The target is a DUF4936 domain-containing protein from the bacterium Pandoraea. Its binding site in this series was a mostly helical surface, formed by a long helix near the start of the chain and the end of a second helix beside it.

Target sequence: MDCYVYYRVSGAHADAARLAVTQLFALTATRFGVVGRLQRRADASSNDIANDSATWMERYDDVGPAFVPALAQMATECGVAALADGGRHVECFVDIPSSPHPCA

Starting design, a 66-residue minibinder: MSAEEARREFERLARRFFEEGSTEAFAELMDLFERNPSLEPLFAKYSVQSAAFRRAFLEWAKRRAQ

All structures and binding outcomes here were predicted by computation, and none was measured.

The starting binder engaged the target mainly through its third and fourth helices, covering target residues such as L19, T22, Q23 and E77. Each trial edited the best design so far, called the parent sequence, and was compared with it.

## Trial 1: L58->I

Binder L58, on helix 4, only grazed target G79 and A82. Once the binder acquired L58->I, the complex was predicted to be far more stable, and the edit was carried forward. I58 packed against target C78 and G79. Isoleucine is the same size as leucine but branches closer to the backbone, a shape that probably fitted better where the target's helix gives way to a loop.

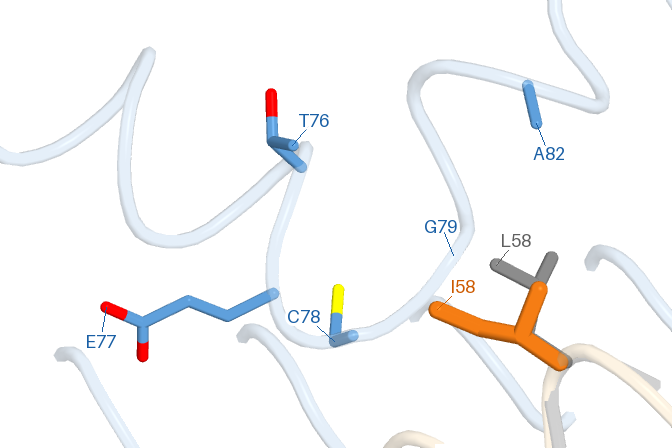
L58->I near target C78, G79 and A82, with the old side chain in gray, the new one in orange and target residues in blue. These views use one predicted model apiece and draw its polar contacts as dashes; the description keeps to bonds found in a majority of the models.

## Trial 2: F43->V

Binder F43, on helix 3, lay against target L19, T22 and Q23. With F43->V included, the binder was expected to fall far short of the parent sequence. No reliable bound arrangement emerged. Valine is hydrophobic too, but was probably too short to cover the stretch of helix that the ring had spanned.

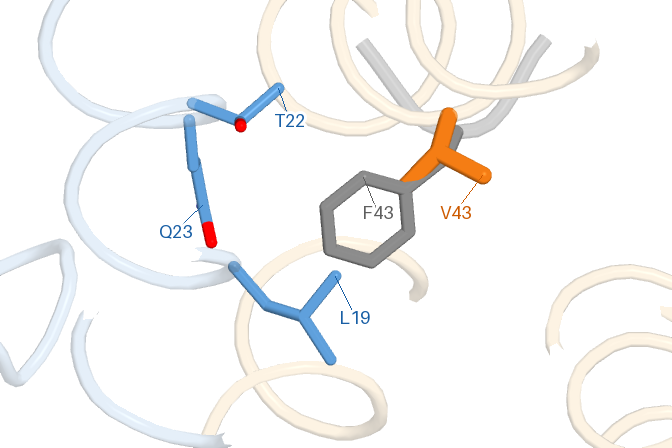
F43->V beside target L19, T22 and Q23.

## Trial 3: F43->W/V48->S

This pair enlarged the ring facing target L19, T22 and Q23 and put serine in place of binder V48, which rested on target A26, L27 and T30. Predicted affinity went sharply down, and the binder could not be placed with confidence. Tryptophan may have been too bulky, or serine may have given up useful packing; this trial alone could not separate the two.

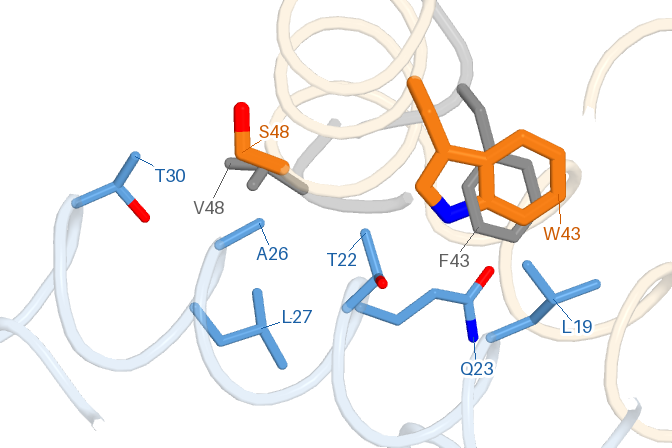
F43->W/V48->S with target L19, T22, Q23, A26, L27 and T30.

## Trial 4: R54->H

On helix 4, binder R54 lay against target E77 and formed a salt bridge with it, despite the nearby positive charge of target R31. Swapped into the parent sequence, R54->H severely impaired predicted binding and left no dependable pose. Histidine is shorter and mostly uncharged at neutral pH, so it probably could not maintain the bridge.

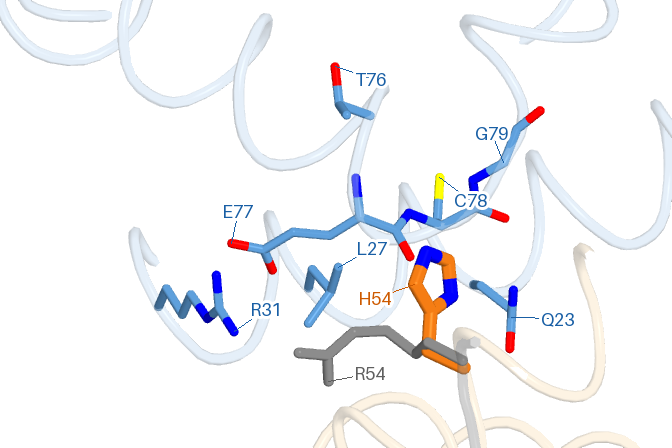
R54->H laid onto the parent's pose, near target R31, E77 and C78.

## Trial 5: E40->Y/A61->F

Binder E40, on helix 3, touched target T22, while A61, on helix 4, just brushed target A16. The model suggested that E40->Y/A61->F left affinity lower than before.

The binder also sat differently. Y40 packed against target F25 and A26 and hydrogen-bonded to the backbone of G36, while F61 met target R31, F32 and G33. One or both rings may have been hard to fit in the original arrangement, and the new contacts apparently did not make up for leaving it.

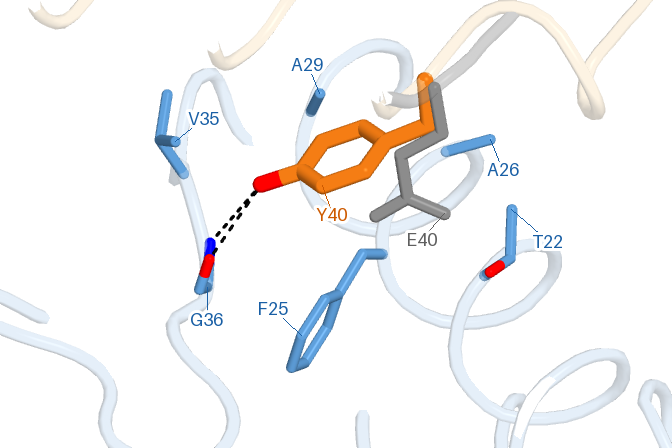
E40->Y near target F25, A26 and G36, with the old binder laid onto the new pose.

## Trial 6: F57->M/A61->M

Binder F57, on helix 4, sat against target L19, A20 and Q23, one turn from A61 and its light contact with target A16. With methionine at both positions, the complex was predicted to be much less stable, and its geometry was uncertain. A flexible chain may have been a poor substitute for the flat ring, though added bulk at position 61 could also have been responsible.

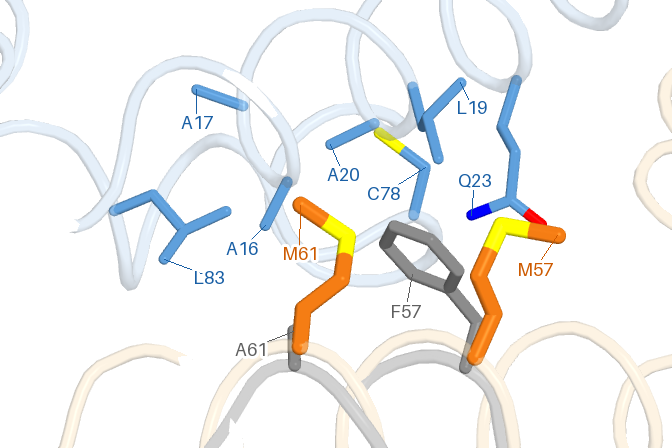
F57->M/A61->M laid onto the parent's pose, with target A16, L19, A20 and Q23.

## Trial 7: R54->K

This edit kept a positive charge at the binder position paired with target E77. As long as it carried R54->K, the binder was expected to underperform the parent sequence by a wide margin. No convincing pose was found. Charge alone was apparently insufficient: arginine reaches farther than lysine, and its flat guanidinium group can offer a carboxylate paired hydrogen bonds.

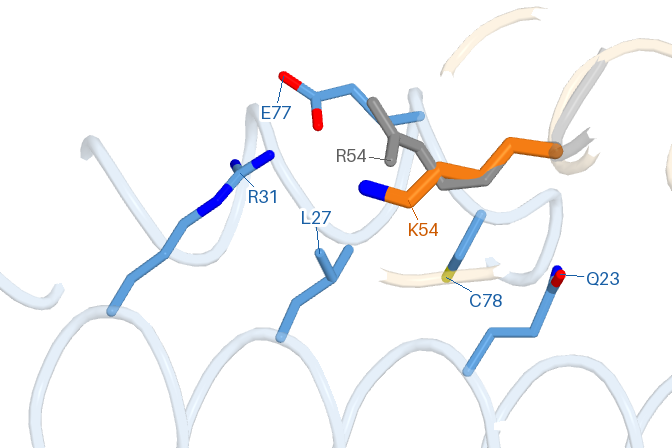
R54->K laid onto the parent's pose, near target R31 and E77.

## Trial 8: R54->M

Methionine offered a long, neutral side chain where binder R54 had bridged to target E77, close to target R31. The affinity prediction for R54->M pointed steeply down, with no trustworthy placement of the binder. Any relief from repulsion by R31 seemed to matter less than losing arginine's interaction with E77.

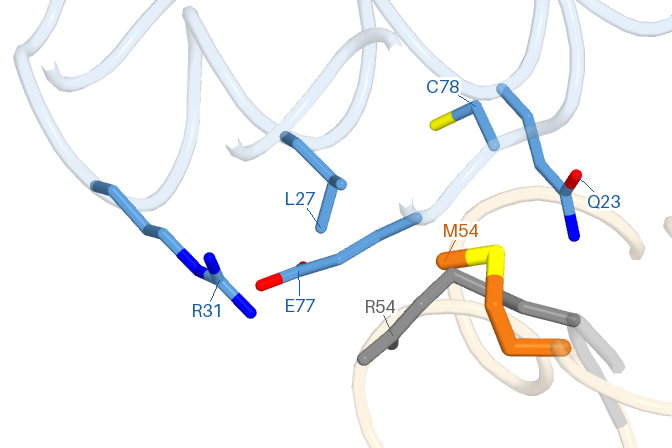
R54->M with target L27, R31 and E77.

## Trial 9: A61->L

Here binder A61, which skimmed target A16, was changed on its own. Introduced into the parent sequence, A61->L greatly weakened computed binding. There was no reliable complex to inspect, but a plausible reading is that alanine's faint contact concealed a tight space with little room for leucine.

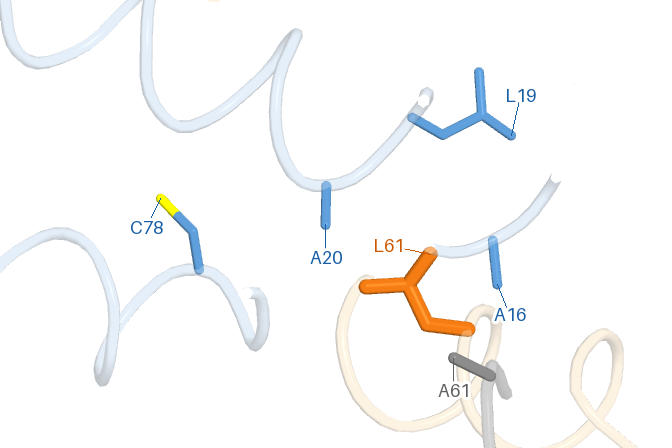
A61->L near target A16, L19 and A20.

## Trial 10: A61->W/A65->S

Both alanines lay toward the end of binder helix 4, with A61 close to target A16 and A65 resting on target H13. The model indicated that A61->W/A65->S left affinity far lower, and it gave no clear binding mode. Crowding by tryptophan would agree with the leucine result, although a cost from the serine could not be excluded.

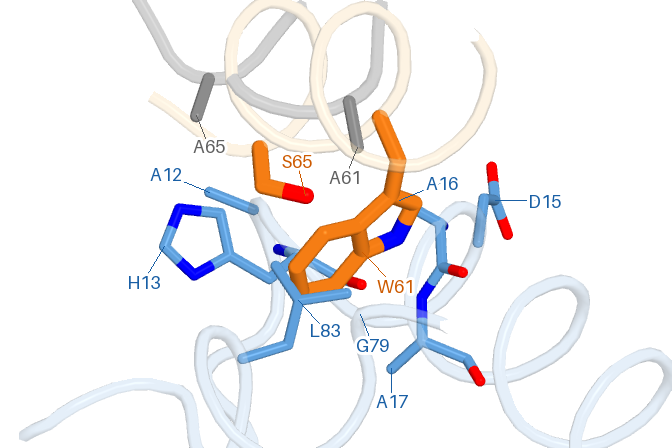
A61->W/A65->S laid onto the parent's pose, near target H13, D15 and A16.

## Trial 11: V48->H

Binder V48, on helix 3, covered a largely nonpolar patch formed by target A26, L27 and T30. When the binder acquired V48->H, the modelled complex became far less stable and lacked a well-defined pose. Histidine's larger, polar ring may have been difficult to accommodate against this face of the helix.

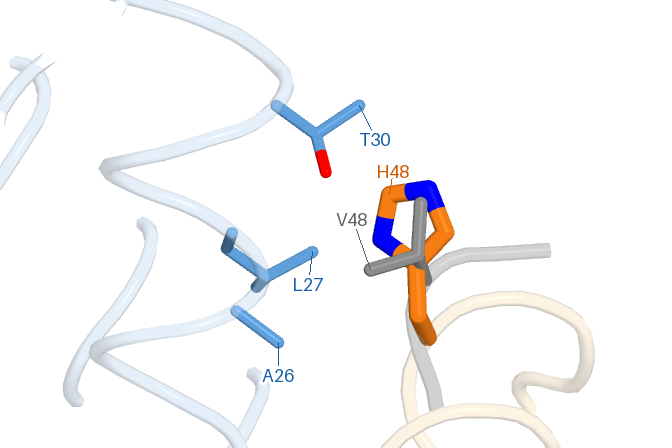
V48->H facing target A26, L27 and T30.

## Trial 12: A3->E/E34->I

Neither binder A3, on helix 1, nor E34, on helix 2, had any consistent contact with the target. With A3->E/E34->I included, the binder was predicted to outbind the parent sequence, and both edits were kept.

I34 now packed against target L19, while E3 still made no lasting contact. Binder R54 lost its packing against target E77 but retained the salt bridge. Extra hydrophobic cover for L19 seemed the likelier source of the gain, but the edits were not tested separately.

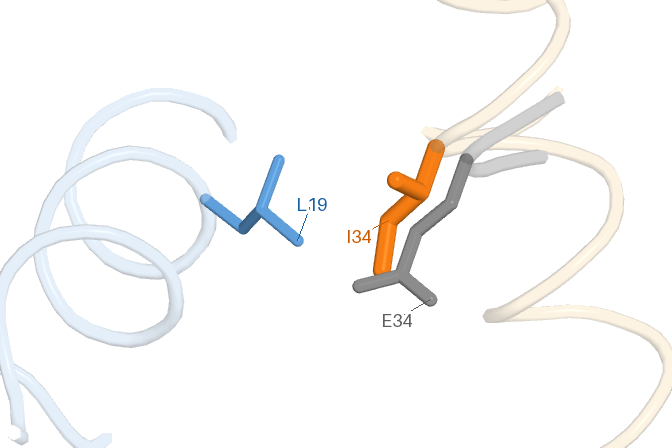
E34->I beside target L19.

## Trial 13: F33->V

Binder F33, next to the new isoleucine on helix 2, also leaned on target L19. For F33->V, predicted affinity went up, and the variant became the parent sequence.

V33 hardly reached L19, but contacts shifted around it. Binder I34 gained packing against target D15, and binder F43 settled back against L19. Binder E40 traded its contact with target T22 for a salt bridge to target R18, while binder W60 came off L19. Removing the bulky ring may have let the surrounding side chains seat more favorably.

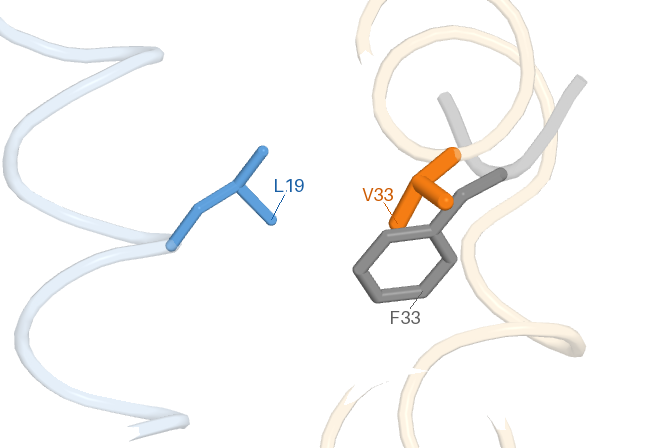
F33->V beside target L19.

## Trial 14: V48->S

By this point, binder V48 rested on target A26 and T30. Swapped into the parent sequence, V48->S left predicted binding about the same and was not kept. Serine made only glancing contact with target A26, L27 and T30.

Close packing here thus seemed dispensable, and histidine's problem was more likely size than polarity. The result also cast suspicion on F43->W in trial 3, although that trial used a different parent.

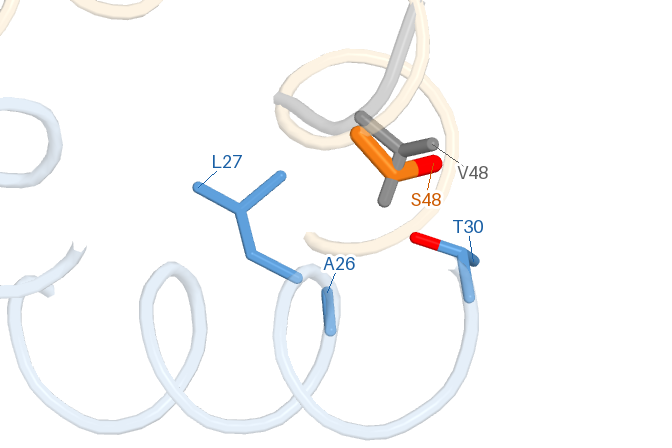
V48->S facing target A26, L27 and T30.

## Trial 15: S38->E/S47->L

Of these serines on binder helix 3, S38 had no persistent target contact, while S47 sat against target Q23 and hydrogen-bonded to it. The model suggested that S38->E/S47->L left affinity much lower than before, with no secure pose. Leucine's side chain is bulkier and cannot make that hydrogen bond, which offers a likely explanation, but the new charge at position 38 may have contributed.

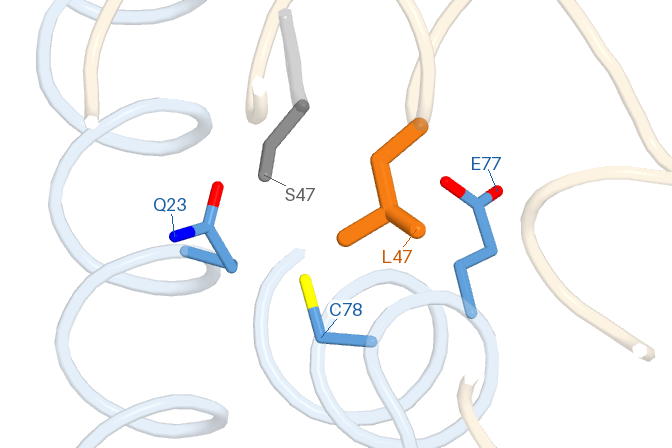
S47->L with target Q23, E77 and C78.

## Trial 16: E40->L/F43->Y

Binder E40 held the salt bridge to target R18, and F43 lay across target L19, T22 and Q23. Given E40->L/F43->Y, the complex was predicted to be about as stable as before, so the parent sequence stayed.

Y43 preserved the ring's contacts and added a hydrogen bond to the backbone of target L19, against which binder W60 packed again. L40 gave up the salt bridge and only brushed target L19 and T22. Gains and losses may have cancelled, or both edits may have been nearly neutral.

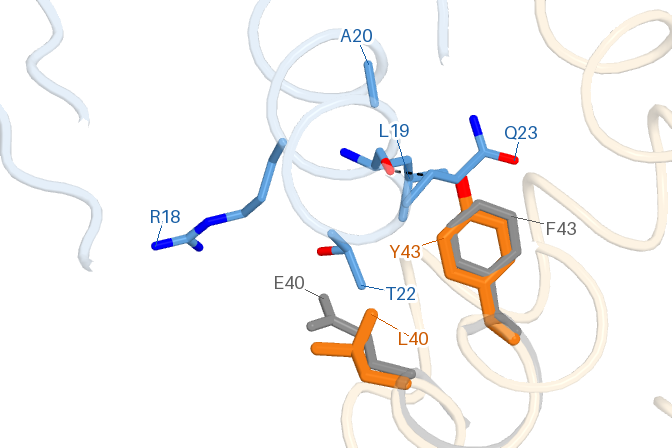
E40->L/F43->Y with target R18, L19, T22 and Q23.

## Trial 17: R54->H/W60->M

On binder helix 4, R54 paired with target E77 and W60 lay against target A16. Carrying R54->H/W60->M, the binder was expected to trail far behind the parent sequence, and its position on the target was unresolved. R54->H alone had been very costly in an earlier parent and could account for this result, leaving the effect of W60->M unknown.

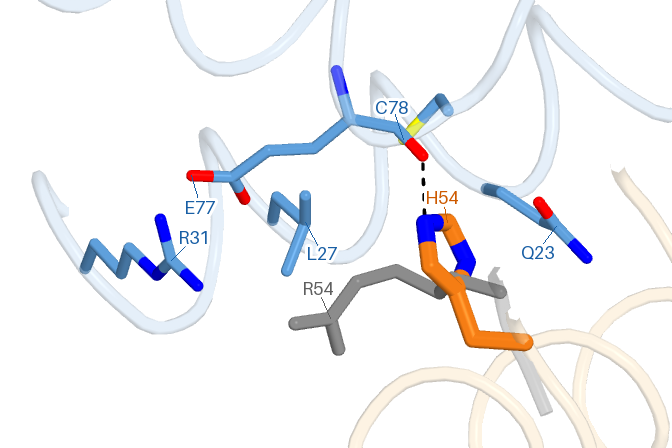
R54->H near target R31, E77 and C78.

## Trial 18: I58->F

Binder I58 sat against G79 in the target's loop. Placed in the parent sequence, I58->F impaired predicted binding and was not retained. F58 still contacted G79, but binder F57 gained contact with target C78 and lost it with target A16, and a salt bridge between binder R64 and target D15 disappeared. The larger ring may have nudged helix 4 out of its preferred position.

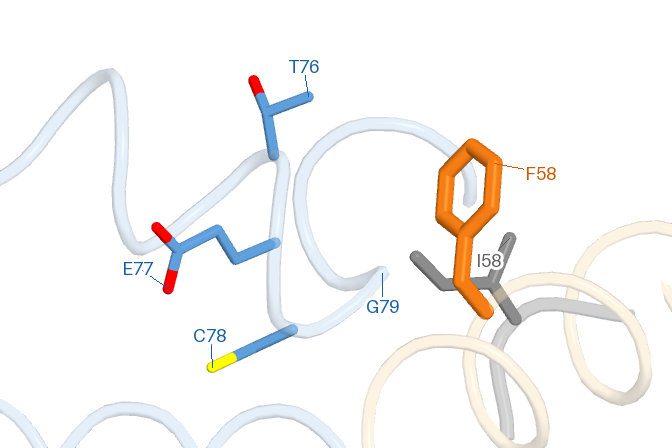
I58->F beside target T76, E77, C78 and G79.

## What this target wants from a binder

The best design was the variant from trial 13, which carried A3->E/F33->V/E34->I/L58->I. It was predicted to bind far better than the start, with a confidently modelled interface.

Final sequence: MSEEEARREFERLARRFFEEGSTEAFAELMDLVIRNPSLEPLFAKYSVQSAAFRRAFIEWAKRRAQ

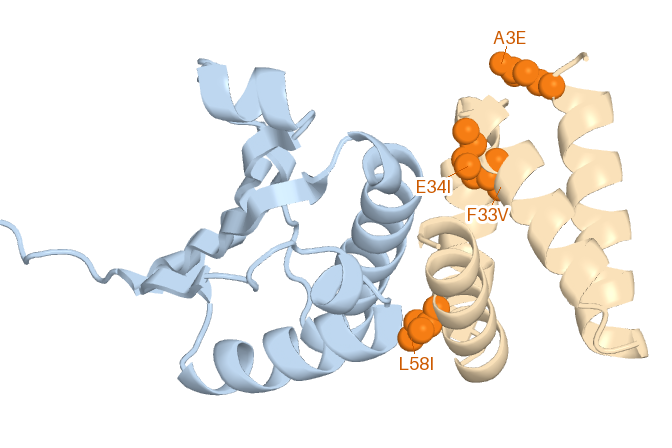
The whole final complex, with the target in pale blue, the binder in pale orange and side chains that differ from the start as orange spheres.

The predictions favored hydrophobic cover around target L19 and the neighboring helix surface, supplied by binder I34, F43 and F57. Position 43 appeared to need a ring of about phenylalanine's size, with tyrosine tolerated in a paired edit, while position 33 did better with the smaller valine. At the other target helix, the preferences were specific: arginine at binder position 54 to pair with target E77, and isoleucine at 58, ahead of leucine or phenylalanine, against target G79.

Polar contacts completed the modelled interface. Binder S47 hydrogen-bonded to target Q23, and binder E40 and R64 formed salt bridges with target R18 and D15, respectively, though none of these was tested by a single edit.

The predictions argued against replacing binder R54, even with lysine, and against adding bulk where small side chains sat close to the target. That meant keeping alanine at binder position 61, and valine or serine rather than histidine at 48.